The binder covers a largely hydrophobic surface of a GCN5-related N-acetyltransferase from Methanosarcina, where helices rich in aromatic and aliphatic side chains are flanked by loops. Every structure and outcome described here is computed, and none is measured.

Target sequence: MIAATKKPTENYNSGFQLKGGSISPTQIYKRLVAYFMSFKKLPRDAVGAYLLKEWKSIEKENIVLVDETMLPEIFRIHAESFDSETQKKLQKSSKKLRKIFYVIKSRDKIAGYCTYYLKPELSFKGLKKKSVIQSIAIDKKFRGMGYGKKLLEESIKEMKLNGIASVLLYVNVINTPAIKLYEKMSFQVIKEIEEVCGKQEKCYLMELKLT

The starting binder is a three-helix miniprotein of 69 residues: MTEIEKLFDKLDKGIYSYEAMQKFKDVKLEAQAAVARESGELSEEEIQKNVEETRNLLLAVINAYNKGQ

In silico complex, binder last:
Amino acid sequence: MIAATKKPTENYNSGFQLKGGSISPTQIYKRLVAYFMSFKKLPRDAVGAYLLKEWKSIEKENIVLVDETMLPEIFRIHAESFDSETQKKLQKSSKKLRKIFYVIKSRDKIAGYCTYYLKPELSFKGLKKKSVIQSIAIDKKFRGMGYGKKLLEESIKEMKLNGIASVLLYVNVINTPAIKLYEKMSFQVIKEIEEVCGKQEKCYLMELKLT
Amino acid sequence: MTEIEKLFDKLDKGIYSYEAMQKFKDVKLEAQAAVARESGELSEEEIQKNVEETRNLLLAVINAYNKGQ
Repeated sequence: MIAATKKPTENYNSGFQLKGGSISPTQIYKRLVAYFMSFKKLPRDAVGAYLLKEWKSIEKENIVLVDETMLPEIFRIHAESFDSETQKKLQKSSKKLRKIFYVIKSRDKIAGYCTYYLKPELSFKGLKKKSVIQSIAIDKKFRGMGYGKKLLEESIKEMKLNGIASVLLYVNVINTPAIKLYEKMSFQVIKEIEEVCGKQEKCYLMELKLT
Repeated sequence: MTEIEKLFDKLDKGIYSYEAMQKFKDVKLEAQAAVARESGELSEEEIQKNVEETRNLLLAVINAYNKGQ
């Protein structure tokens, strides 16, 4: 409101170094958040490991956490749907982010998988946690049978239990079946972005608020 | 050049030494608390709880970065 008339008695000289005199705490805070999010070598794994430290996994019918023996089949399923993502990313997630790498089975066969990563959001009100669907794929033989929906429903239930504020995803705008599924699950399009999903392709950023 | 300006200069140049990252943490936490107090939306107890939560995240990240993770 009347920011120009700051009280002299409220001059936090202990705000110390910020006193290059004129930079408000809010401006400093915003710049610091930008730097935190843009640290080039900030490892997603370290953030994930910290945020997953007290993660509570809930039991889910026919859904298990990934293990090494599953990776060959997961890679095969991945290749049916994606050509821009490498197997190294999935392998890394299976080790570092295993607690949020879900595999759905039909009897003893892998029907599909869903991987997430966690994204901290910092504000003056503290730490808010969001998750991002990194990759979801259903084996071609199992599509149209509700496995993708169940995988998302059960993993999102677990996200909510663990204090995740929102689930985010990127989806190619031409992937109408996936978009319809996400809209049925109450995801909302937030933004259209070019070339994030691949060369010369448009994506929607979609969000499901859990709180 | 103030301490904050020196910090931003290092970060703009991609200098992420342990010392610079620890300084970044201290400045960020102090600014977070200051903004929260000015808002009037949080009790001091809530502010300190939020600051401690943020400190723990930043320390974990800094330590992982410095150890070559």

Its first helix lies against target L18, R31, L32 and Y35. The second runs from target F36 and F39 toward P25 and F124, and the third meets target Y50, P120 and L127. This binder is the initial working design, the one that receives substitutions and serves as the comparison until another replaces it.

The first design combines F24→Y with Q32→F and scores below the start. Originally, binder F24 sits among target L32, F36 and F39, and binder Q32 rests against target Y29 and F124. The variant cannot be placed reliably on the target, so contacts cannot show whether the added hydroxyl or the new ring is responsible. Neither is kept.

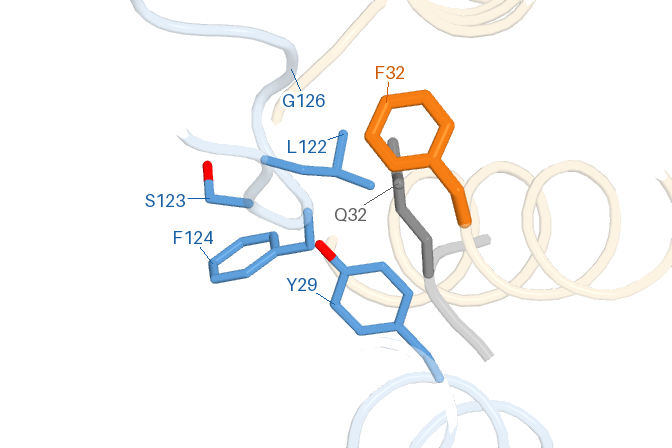
Binder Q32→F, with the old side chain in gray, the new one in orange and target residues including Y29, L122 and F124 in blue. Here and below, any dashes link polar atoms that lie close in one sampled model; the description keeps to bonds found in a majority of the models.

With E30→N and E53→I, the predicted effect is neutral. Binder position 30 trades its contact with target F16 for a faint touch on N11 and Y12, while the isoleucine settles against target L127, which the glutamate only grazes. A small loss and a small hydrophobic gain may cancel, and the working design stays as it is.

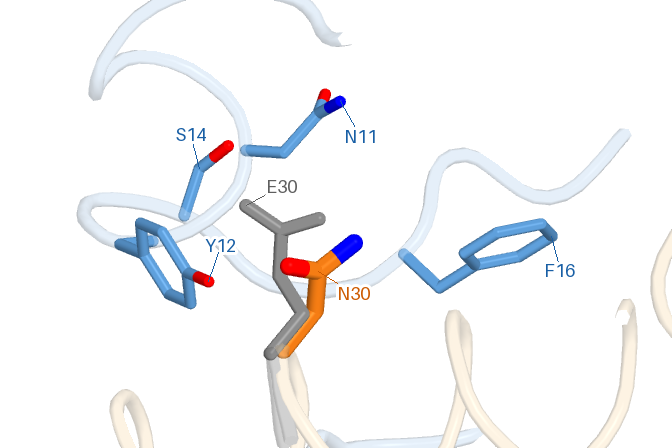
Binder E30→N beside target N11, Y12 and F16.

The pair E30→M and Q69→W is predicted to be tolerated, with no net gain. The methionine keeps target F16 and adds L18, and the tryptophan brings the binder's previously unengaged end against target D45 and A46. Binder Q32, however, loses target Y29, which may offset the extra packing. Neither substitution is carried forward.

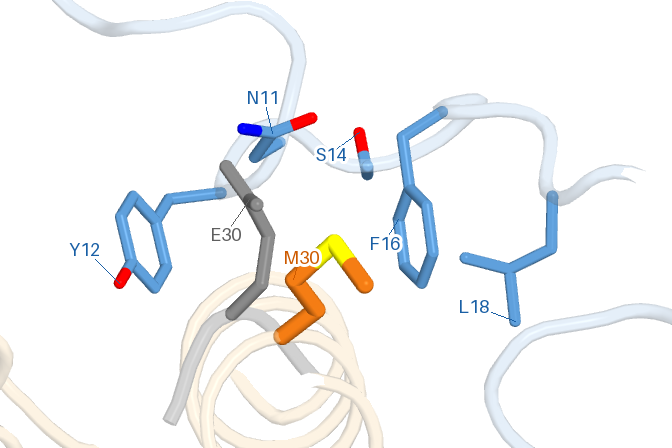
Binder E30→M near target Y12, F16 and L18.

A design with E53→D and Q69→M scores about level with the working design and is set aside. The shorter acid at binder position 53 still only brushes target L127, and neither glutamine nor methionine at position 69 finds a lasting partner. Both positions appear peripheral here.

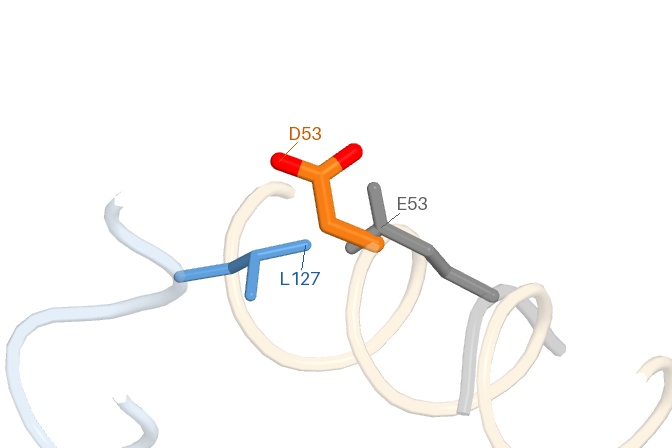
Binder E53→D next to target L127.

Making Y16→H and L59→Q is predicted to strengthen binding. Binder Y16 lies against target F39 alone, whereas histidine keeps that contact and also meets target Y35, forming a hydrogen bond to it. A compact ring with polar nitrogens seems well suited to this aromatic pair. The binder shifts, bringing its I4 and F8 onto target I28, while its D12 gives up a hydrogen bond to target Y35. Binder position 59 has no stable target contact either way, so histidine is the likelier cause, though it is not tested alone. Both substitutions enter the working design.

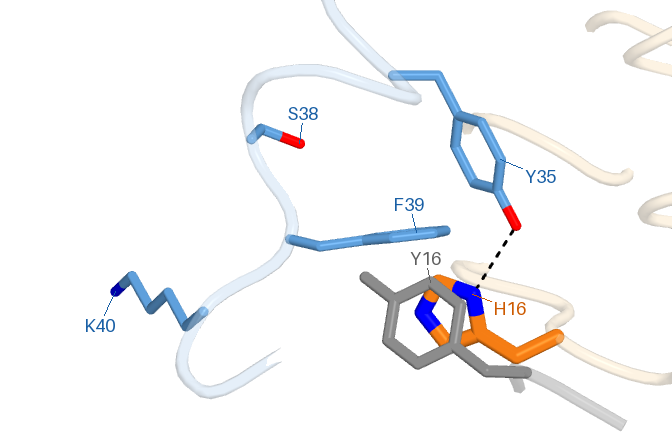
Binder Y16→H with target Y35, F39 and K40.

Next come K28→N and E53→Y, and the predicted effect is positive. Asparagine retains the lysine's contacts with target Y29 and L32, perhaps with less crowding and without a charge beside these nonpolar surfaces. The tyrosine leans on target Y50 and L127, which the glutamate hardly reaches. Either change could account for the gain, and the working design takes both.

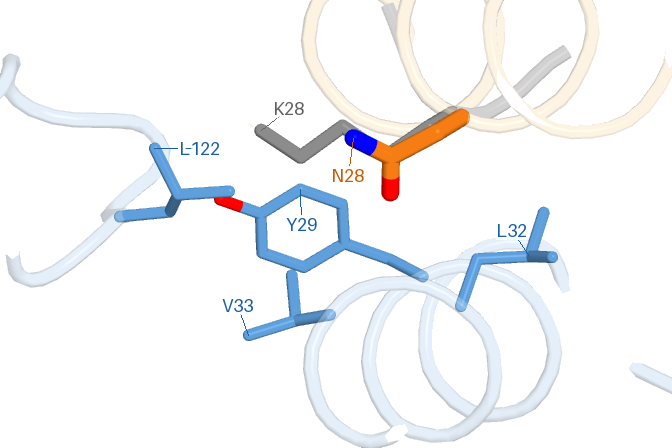
Binder K28→N among target Y29, L32, V33 and L122.

Together, A31→L and A36→L are predicted to be severely damaging. Binder A31 fits against target I28 and Y29, and binder A36 against target F124. With leucines there, no dependable binding arrangement emerges. The second helix may lie too close to the target for the added bulk at one or both sites, and the alanines stay.

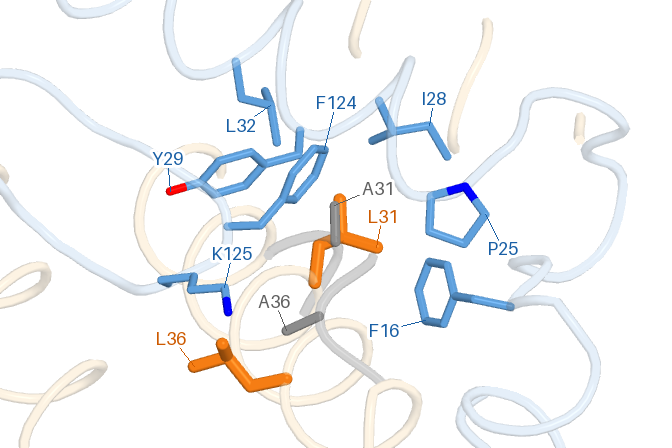
Binder A31→L and A36→L with target P25, I28, Y29 and F124.

The design carrying F24→Y and Y53→E scores above the working design and replaces it. The ring at binder position 24 stays on target Y35 and F36 but leaves L32, which binder F8 picks up. The restored glutamate keeps target L127 and releases Y50, and binder T54 gains target L122. The benefit may come from this repacking, but it cannot be assigned to either substitution. Since F24→Y also appears in the first design, that earlier setback probably reflects Q32→F or the different background.

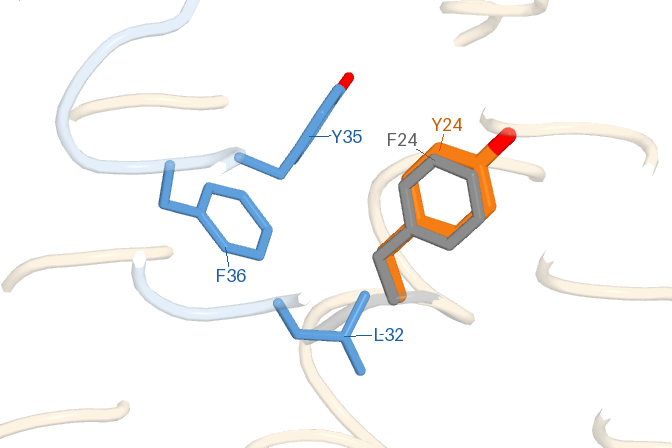
Binder F24→Y beside target L32, Y35 and F36.

Introducing Y24→F and N28→F is predicted to weaken binding greatly. Binder F28 adds target V33 and L122 to the asparagine's contacts, while position 24 exchanges target F36 for L32. The binder shifts, and its first helix loses contacts with target L18 and I23. The new ring may buy local packing at the expense of the overall fit, although the reversion could also contribute. Both are discarded.

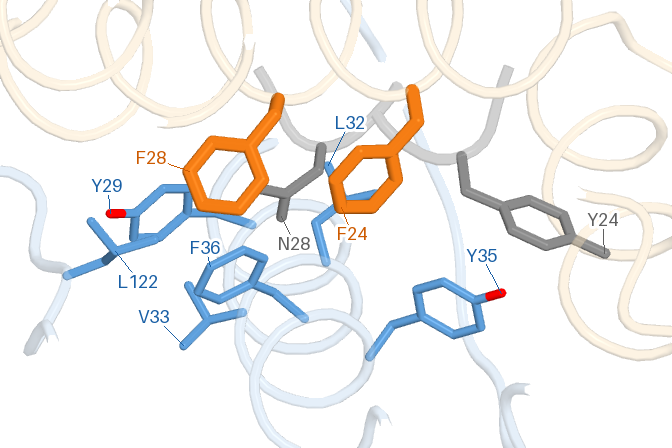
Binder N28→F and Y24→F with target Y29, L32, V33, Y35, F36 and L122.

For H16→E with A34→K, the predicted effect is strongly negative. The glutamate keeps target F39 and hydrogen-bonds to the backbone of K40, but abandons Y35. The lysine retains only target P25 of the alanine's partners, F16 and P25, and puts a long, charged side chain at a nonpolar site. The binder also moves, taking its Y24 off target Y35 and F36. Disruption of this aromatic cluster is a plausible cause, and the working design is unchanged.

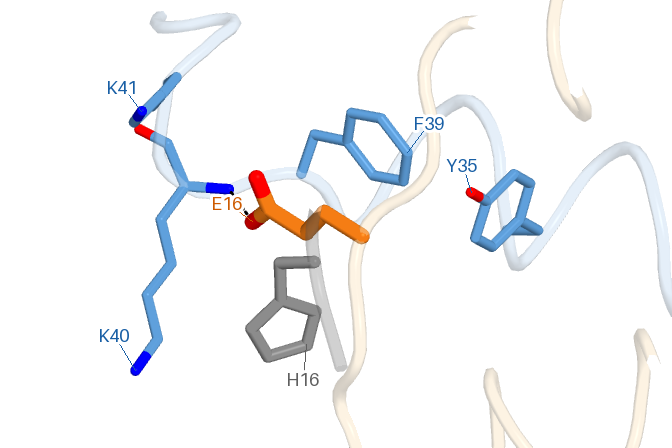
Binder H16→E near target Y35, F39 and K40.

A design with I4→N and Y65→H scores far below the working design and is dropped. Binder I4 nestles among target L18, G20, I23 and I28, whereas the polar asparagine merely skims the last two. Binder Y65 lies against target F39 and hydrogen-bonds to K40, but histidine holds neither, and binder V61 and A64 lose target P43. Two separate anchors seem to loosen at once.

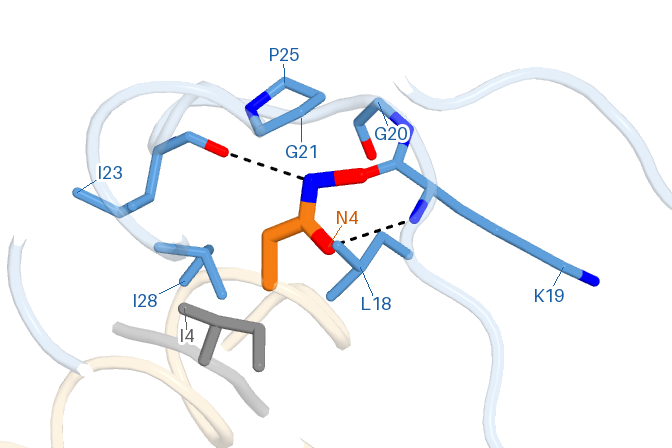
Binder I4→N among target L18, G20, I23 and I28.

The combination of Q32→W and A60→I is predicted to be highly damaging. Tryptophan keeps target Y29 and F124, adds P25 and I28, and hydrogen-bonds to the F124 backbone. Isoleucine presses on target A46 and Y50, which alanine scarcely meets. Yet the binder is displaced: its S39 leaves target F124, its I4 leaves target I23, and its E41 loses the salt bridge to target K125. The larger side chains probably cost more elsewhere than they gain locally, and neither is retained.

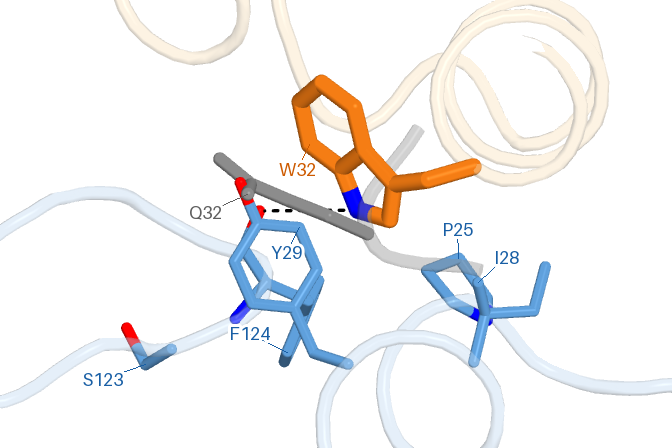
Binder Q32→W with target P25, I28, Y29 and F124.

With T2→S and H16→I, binding is predicted to weaken sharply. Serine loses the threonine's contact with target G20. Isoleucine cannot form the histidine's hydrogen bond to target Y35, only glances off that ring and loses F39. This again suggests that binder H16 matters, although it again changes alongside another residue. The working design stands.

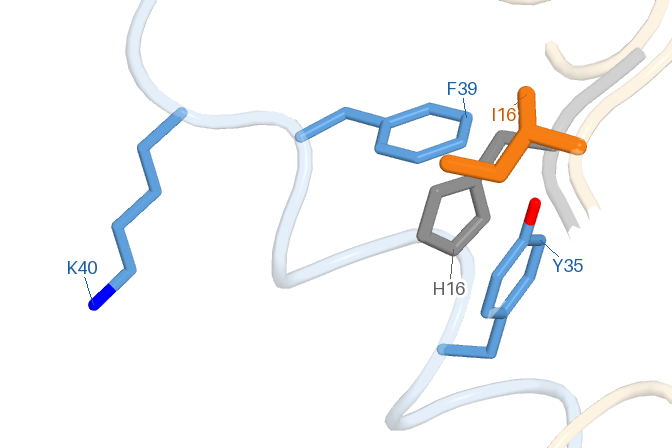
Binder H16→I beside target Y35, F39 and K40.

The predicted effect of F8→W with A31→L is negative. Tryptophan keeps target I23, I28 and R31 and swaps L32 for L18, while binder I4 loses target L18 and I23, as if crowded out. Leucine adds target P25 to the alanine's contacts, but binder V35 loses target T26. A leucine at position 31 can therefore be accommodated in a modelled complex, though its own cost remains unknown. Neither substitution is adopted.

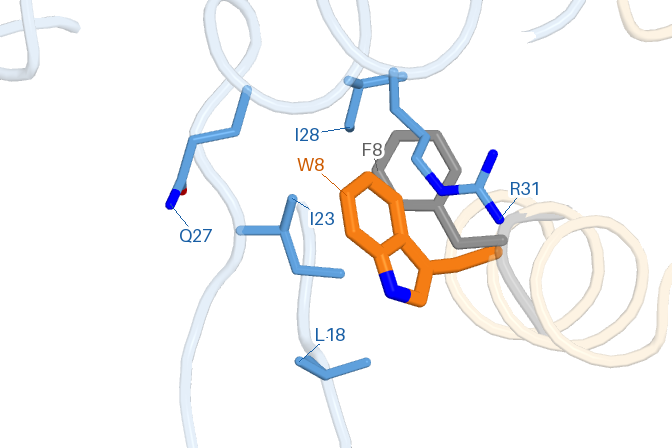
Binder F8→W near target L18, I23, I28 and R31, with the old binder laid onto the new pose.

The design with Y24→T and E41→D scores far below the working design and is not kept. Threonine still meets target Y35 and F36 and adds L32, and aspartate preserves the salt bridge to target K125, so the local contacts do not explain the drop. Further away, binder I4 loses target L18 and I23, and binder T54 loses target L122, possibly because the shorter side chains alter the fit.

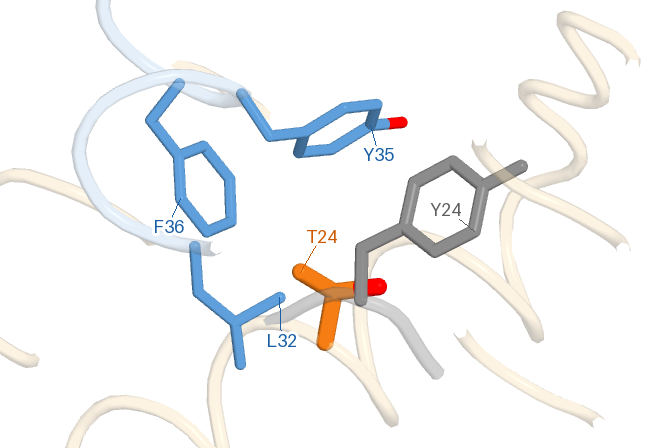
Binder Y24→T with target L32, Y35 and F36.

The best design overall carries Y16→H, F24→Y, K28→N and L59→Q. It scores far above the start, and its interface is predicted with confidence.

Final sequence: MTEIEKLFDKLDKGIHSYEAMQKYKDVNLEAQAAVARESGELSEEEIQKNVEETRNLLQAVINAYNKGQ

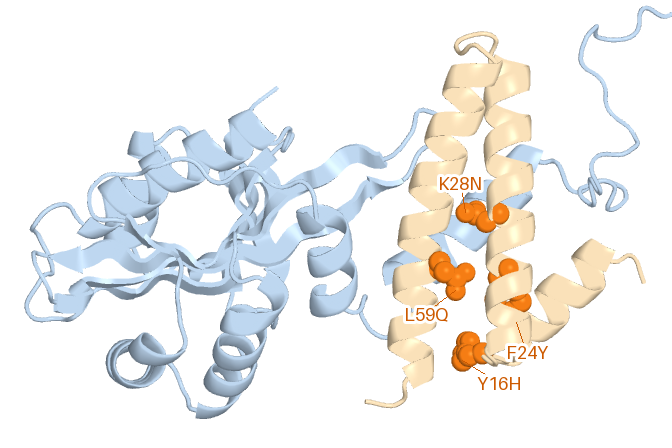
The whole final complex, with the target in pale blue, the binder in pale orange and the side chains that differ from the start as orange spheres.

The predictions favor a binder that holds several patches of this target at once. Hydrophobic binder I4 and F8 cover the patch around target L18, I23 and I28, where lost contacts recur in poorer designs. Target Y35, F36 and F39 appear to prefer rings: a hydrogen-bonding histidine at binder position 16 and tyrosines at 24 and 65. Along the second helix, modest side chains fare best, with asparagine at 28, glutamine at 32 and alanines at 31, 34 and 36. At the edges, binder D12 and E41 form salt bridges with target R31 and K125, respectively, while binder positions 30, 53 and 69 accept varied chemistry.

Because substitutions come in pairs, these single-position preferences are inferences. Taken together, the predictions argue against a polar residue at binder position 4, against removing the rings at 16 and 24, and against adding bulk to the closely fitting face of the second helix, even when it creates new contacts.